# Designing a minibinder for a DUF302 protein

The target is a DUF302 domain-containing protein from Rhodobacterales bacteria. Its binding site is largely helical and rich in acidic side chains. All structures and binding effects here are computed, and none has been measured.

Target sequence: MFRPLALLCLLAGPVLAQDVVTYDTDQSFDDVLFGLENAIVDQGLVVSATSHVGEMLDRTRADVGSDVVLFEQAEVLSFCSAVVSRKVMEVDPLNIRFCPYDIFVFTSPDTPDQTTIGFRSFPEGAMKEVETLLDTITRAAIGLDD

Starting binder, 77 residues: MLSELRRMSLEQARDFAQRNPEAFREAVREMRDSMPGGRIQARYLRKLEEAGDPDSELFQILMDIFLRYVKRKEGLQ

Here is the predicted structure of the unmutated complex.
């Protein structure tokens, strides 16, 4: 008895993987941001820049012809690690393309009582050490650290 | 003391806390006491106490973190 071969249908477009790690919490935006800043300091790191994404998008909405509110609040905190950055760039100096490291925090208009915190993931290899660092910081920011 | 920091601008609060580190520590304790179950706030205070020296870089960083938090909780920044 012959079983028919399953036809594997490949989509014509590129395969896009989601390269993000996120956590949701019922803590307020302000409490999560405070926890995040503290968690960065706990790693011996310092925020080098803060991007006020929510404010910028709100301020510019009419100028770009949009009426869509993306976030109630949104911030991106940028930092580097002298030790980890040097380590990964000694493996491959093109890992400079991932500097600085960013963690974002936002609240959505649809679910304003839920705060999202997250970061991009990184390719397999040396940069996974940075991903682990960002996950450690992110979990600590919302009280999920062990 | 926390209410006094809340009434200042962020720049004024930073200048005040730098000149008055014990008043700043008092404001942190007031915030901790007003937020029961604040595990992150308790962890913050422990770090601040371990930093000790008000002129240290770590103390200045922790001070700035707290002052931004106070201003955000009021929904003014």

On the target, one stretch runs from Asp30 to Asp42, with the aromatic Phe34 among its acids, and another runs from Ala140 to Asp145. The binder meets them mainly with its fourth helix, including positions 39 to 48, and its fifth, including positions 61 to 72. Each round makes replacements in the binder and compares the result with the incumbent, the best design so far.

## 1. What do K47R, Y69Q and R72P do?

Together they are predicted to weaken binding sharply. In the incumbent, Lys47 and Arg72 form salt bridges with target Asp42 and Glu37, while Tyr69 lies against target Phe34 and hydrogen-bonds to Asp31. The variant has no reliable pose. Proline may disrupt the fifth helix, but its share of the loss is unknown.

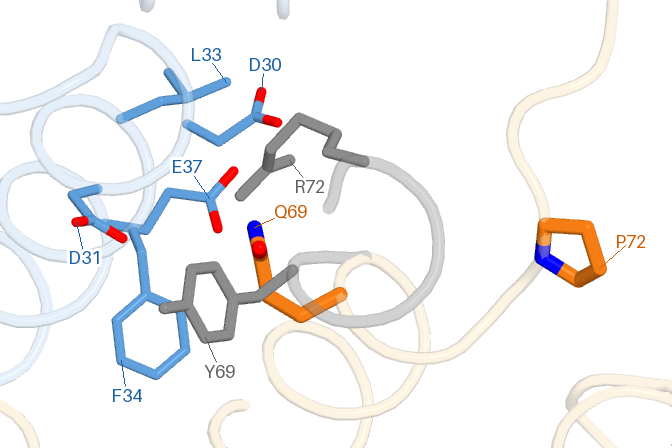
Y69Q and R72P near target Asp30, Asp31, Phe34 and Glu37, with old side chains gray, new ones orange and target residues blue. The close-ups each come from a single predicted structure, whose polar contacts are dashed; the description keeps to bonds found in a majority of the models.

## 2. How do I65H, F66I and R68Y fare?

The modelled interaction gets much weaker, and the starting design stays. Binder Ile65 normally rests on target Phe34 and Glu37, Phe66 grazes Phe34, and Arg68 pairs with Glu37. No placement is trustworthy afterward, perhaps because nonpolar packing and a charge pair are disturbed together.

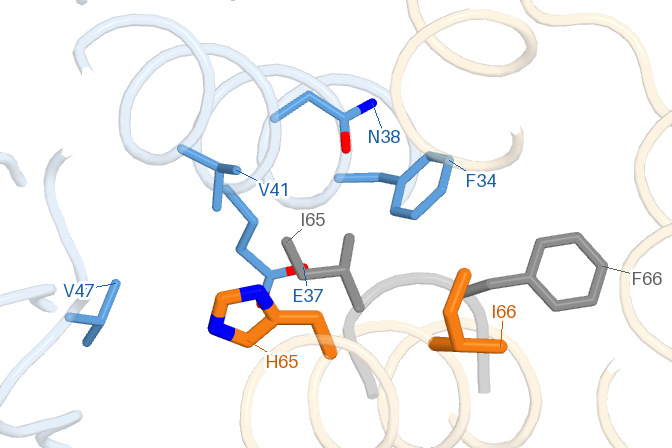
I65H and F66I beside target Phe34, Glu37 and Asn38.

## 3. What follows from I40N, L62R and I65K?

This set underperforms badly in silico. Binder Ile40 and Ile65 had both leaned on target Phe34, with Leu62 brushing Asn38 and Val41. The new pose is uncertain. Charges on the fifth helix's nonpolar face could be costly, though no replacement is isolated.

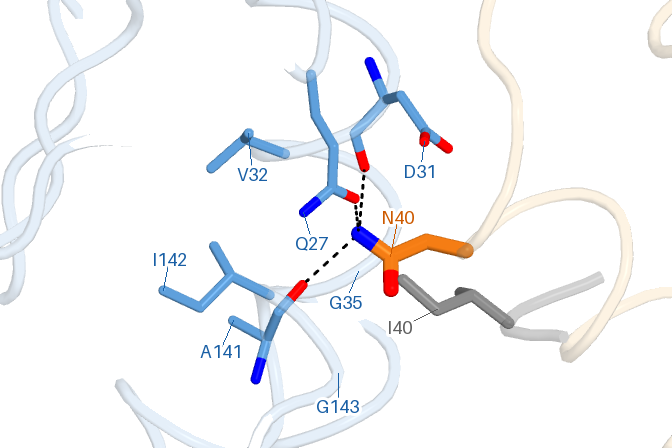
I40N among target Asp31, Gly35, Ala141 and Ile142.

## 4. What does Y69R do alone?

It is predicted to diminish binding. Arginine still touches target Asp30 and Phe34, and turns the hydrogen bond with Asp31 into a salt bridge. However, binder Lys73 loses its own bridge to Asp31, and Ile40 leaves Phe34. The charge pair seems merely to move, while a ring suited to aromatic packing is lost.

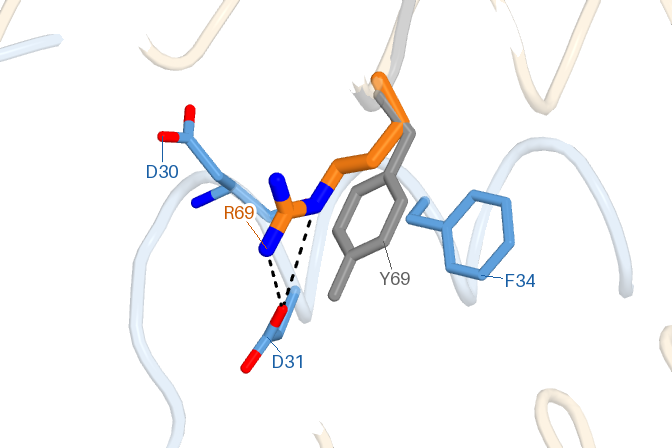
Y69R with target Asp30, Asp31 and Phe34.

## 5. What about R43M, F66E and Y69D?

Predicted binding weakens greatly, and no dependable pose emerges. Methionine cannot reproduce the salt bridge from binder Arg43 to target Asp145. The other replacements exchange rings near target Phe34 for acids, which nearby Asp30 and Asp31 may repel.

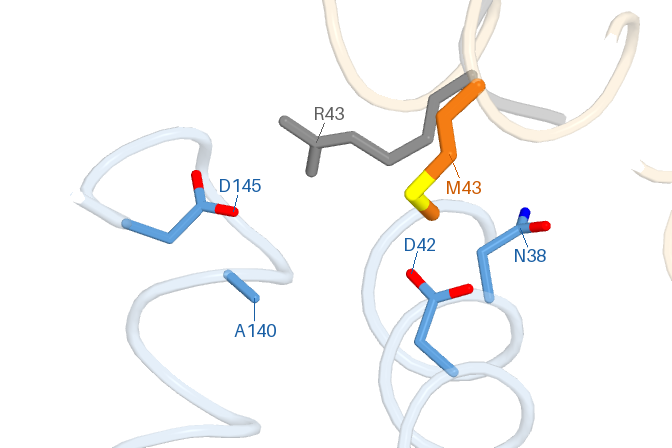
R43M near target Ala140 and Asp145, with the variant laid onto the earlier pose.

## 6. What does K47R do by itself?

The modelled interaction is essentially unchanged, so the incumbent remains. Arginine keeps the salt bridge to target Asp42, gives up lysine's contacts with Asn38, and touches Val41. Either positive side chain appears to serve, suggesting that round 1 owed its loss to the other replacements.

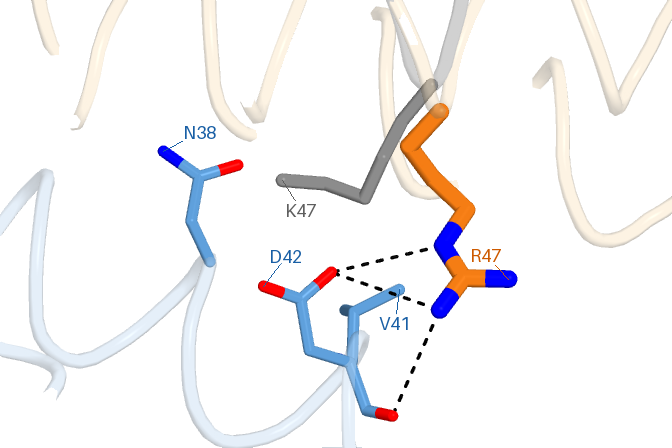
K47R beside target Asn38, Val41 and Asp42.

## 7. Where do I65Y, R68Y and Y69F lead?

They are predicted to diminish binding severely, leaving no credible pose. The fifth helix loses the charge that paired with target Glu37 and the hydroxyl available to Asp31. Tyrosine may also be too bulky where binder Ile65 sat against target Phe34.

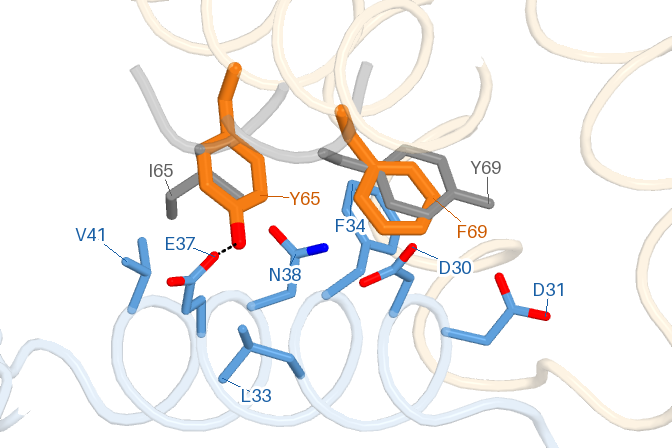
Y69F and I65Y facing target Asp31, Phe34 and Glu37.

## 8. What comes of I40Y, Y44F and R72Y?

The variant underperforms in silico. Previously, binder Ile40 and Tyr44 covered target Phe34, Tyr44 also met Asn38, and Arg72 paired with Glu37. Crowding by the added rings is possible, but the pose is too doubtful to explain the loss.

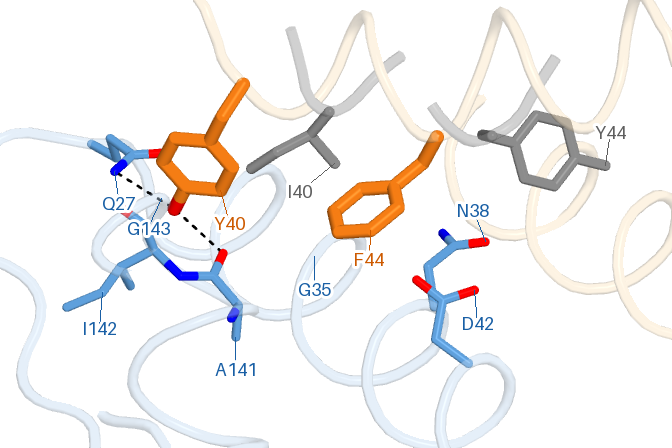
I40Y and Y44F near target Gly35, Asn38 and Ile142.

## 9. How do R43N, Y44T and R72V compare?

Predicted binding holds about level, and the replacements are not kept. Salt bridges to target Asp145 and Glu37 disappear, but threonine preserves packing on Phe34 and Asn38, and valine touches Asp30. Binder Ile40 shifts from target Phe34 to Ile142, while binder Gln41 gains hydrogen bonds to target Gln27 and the Asp31 backbone. These gains may offset the lost charge pairs.

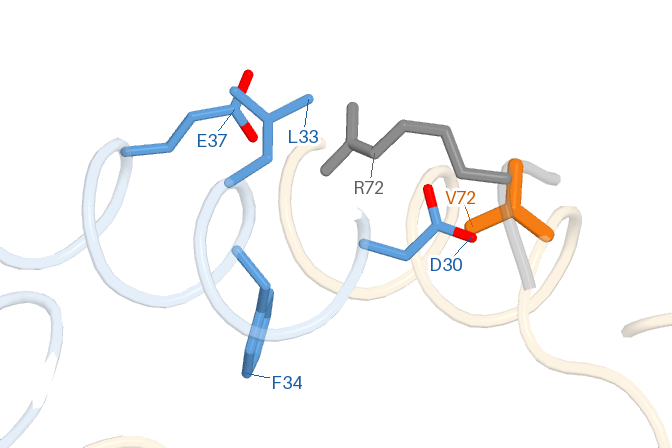
R72V with target Asp30, Leu33, Phe34 and Glu37.

## 10. What happens with Y44V, I61F and I65G?

The modelled interaction becomes far weaker, with no convincing placement. Two binder side chains that covered target Phe34 shrink, while position 61, formerly skimming target Val41 and Val46, grows. Since small threonine was tolerated at 44, glycine is a likelier cause, as it removes packing and tends to destabilize helices.

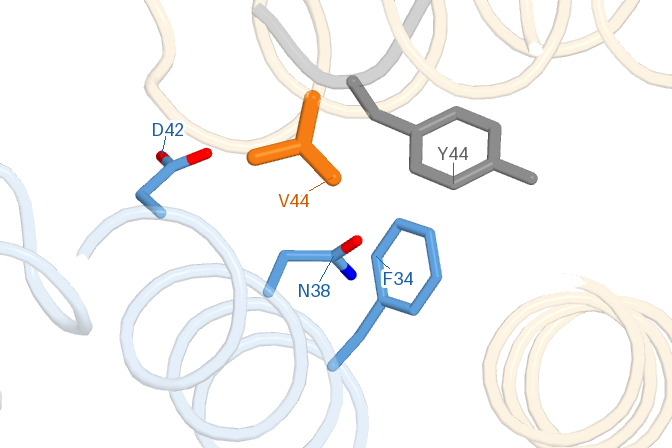
Y44V near target Phe34, Asn38 and Asp42.

## 11. What is the effect of R39F, L62F and I65V?

They are predicted to weaken binding. Binder Phe62 packs more fully on target Asn38 and Val41, and Val65 retains isoleucine's partners. Position 39 trades a hydrogen bond to the target's Gly143 backbone for contact with Asp31, and binder Ile40 moves from target Phe34 to Gly143. With new hydrogen bonds also forming elsewhere, the contacts give no clear explanation.

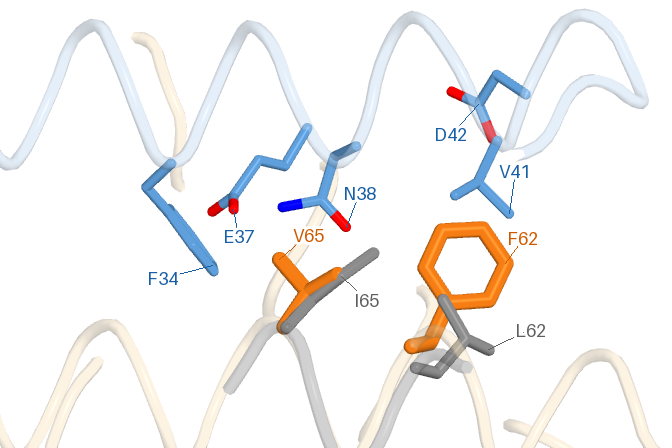
I65V and L62F against target Phe34, Glu37, Asn38 and Val41.

## 12. How do M35N, Y44N and I65R perform?

They underperform heavily in silico, and the pose is unresolved. Binder Met35, in a loop, only grazed target Asp31, whereas Tyr44 and Ile65 both packed on target Phe34. Polar replacements plausibly suit that ring poorly, even with Glu37 nearby to attract arginine.

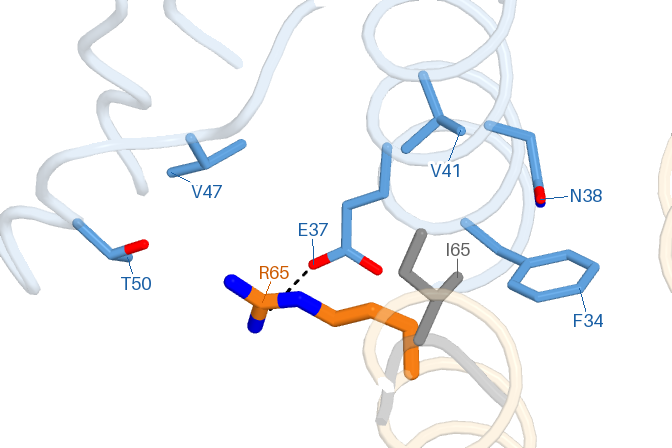
I65R near target Phe34, Glu37 and Val41.

## 13. What does I40Q do alone?

It is predicted to strengthen binding, and the variant becomes the incumbent. Isoleucine's packing on target Phe34 gives way to a hydrogen bond from glutamine to the Ala141 backbone. An amide can satisfy exposed backbone at a helix end, which probably explains its advantage here.

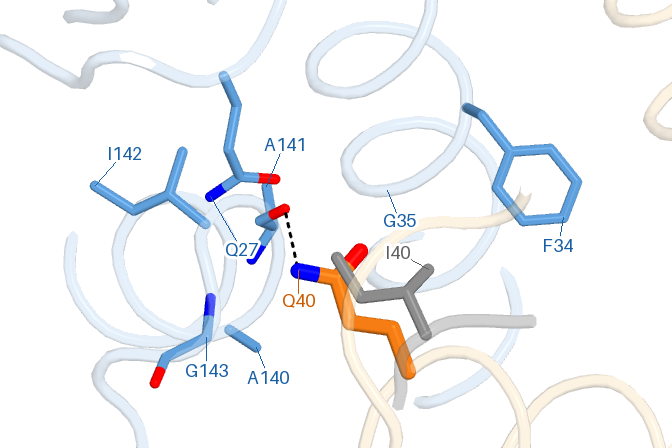
I40Q between target Phe34 and Ala141.

## 14. What do S34A, Q40N and R72N bring?

The modelled interaction gets stronger, and all three are carried forward. The shorter Asn40 keeps the bond to target Ala141 and packs on Phe34 and Gly35. Binder Met31 and Gln41 also reach target Phe34. Meanwhile, binder position 34 loses a faint touch on target Asp31, and position 72 surrenders salt bridges to Asp30 and Glu37.

Closer packing may outweigh those losses, though credit cannot be divided. Asn40 also appeared in round 3, so that loss more likely came from its companions.

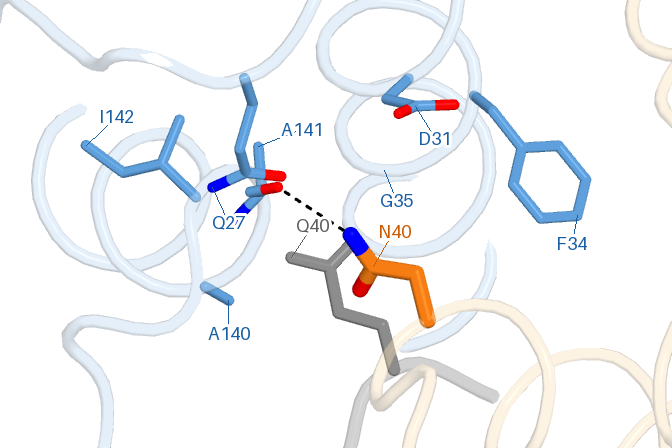
Q40N with target Phe34, Gly35 and Ala141.

## 15. What results from M35F, R39E and L48M?

The set is predicted to boost binding and yields a new incumbent. Binder Met48 reaches target Phe34, where leucine had no lasting contact. Position 35 stays clear of the target, and Glu39 loses arginine's links to target Gly143 and Asp145.

Binder Asn40 moves from target Phe34 and Gly35 to Ile142 and Gly143. Binder Tyr44 now covers target Gly35, while binder Met31 leaves Phe34. The gain may reflect this repacking, but no single replacement can claim it.

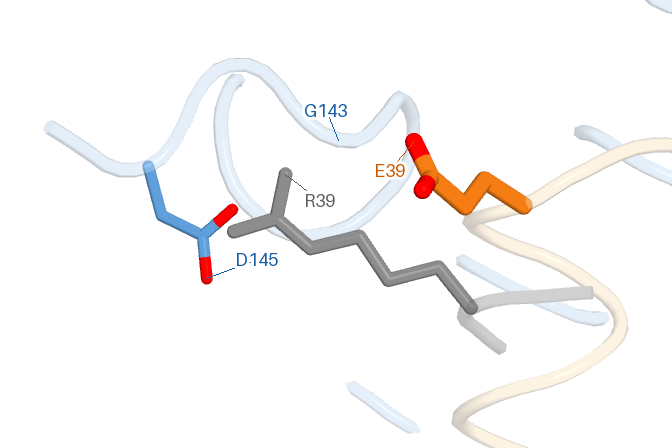
R39E near target Gly143 and Asp145.

## 16. What does E74N do?

It is predicted to weaken binding greatly, so the incumbent stands. Binder Glu74, in a loop, hydrogen-bonded through its backbone to target Asp30 despite their like charges. Asparagine makes no lasting contact. Binder Asn40 also slips from target Ile142 and Gly143 toward Gly35 and Asn38, and binder Tyr44 leaves Gly35. Removing the repulsion may come with a shifted pose, although the contacts do not explain why.

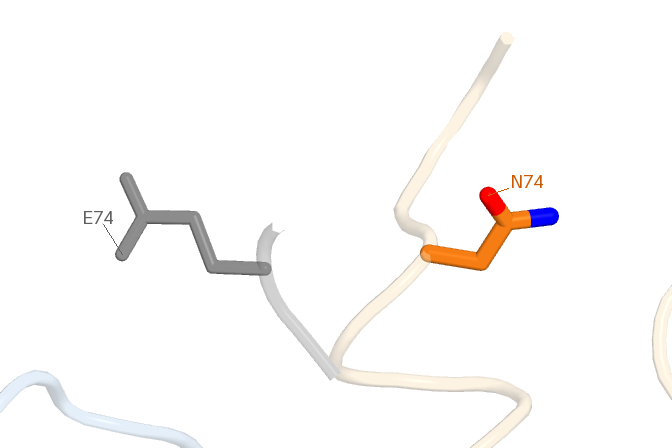
E74N, with the old binder laid onto the new pose and no target residue close enough to draw.

## What the target wants

The best design comes from round 15 and carries S34A, M35F, R39E, I40N, L48M and R72N. It far outperforms the start in silico, with a confidently predicted interface.

Final sequence: MLSELRRMSLEQARDFAQRNPEAFREAVREMRDAFPGGENQARYLRKMEEAGDPDSELFQILMDIFLRYVKNKEGLQ

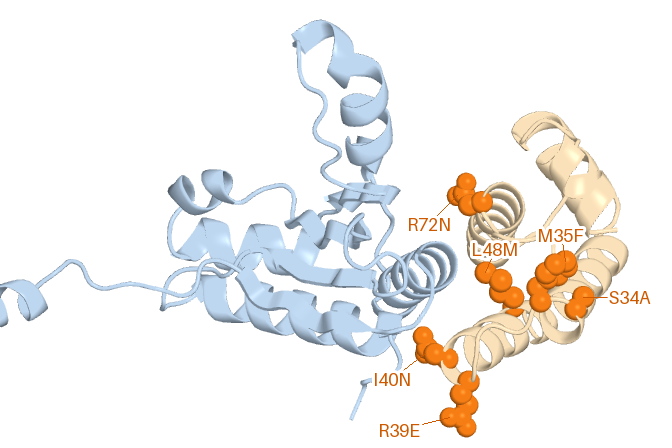
The final complex, with the target pale blue, the binder pale orange and side chains that differ from the start as orange spheres.

The predictions favor surrounding target Phe34 with uncharged packing surfaces, supplied by binder Gln41, Tyr44, Leu45, Met48, Ile65 and Tyr69. At binder position 40 they favor an amide that can bond to the target backbone around Ala141, the only gain traced to a single replacement.

Around this core, binder Arg43, Lys47, Arg68 and Lys73 pair with target Asp145, Asp42, Glu37 and Asp31, respectively. Arginine also serves at 47, and positive charge appears dispensable at 39 and 72.

The predictions argue against arginine in place of Tyr69 and asparagine in place of Glu74. Every variant that replaces Ile65 also fares worse, though always alongside other changes. Acids or extra bulky rings on the fifth helix's binding face look similarly risky, and a new salt bridge is no guarantee of better predicted binding.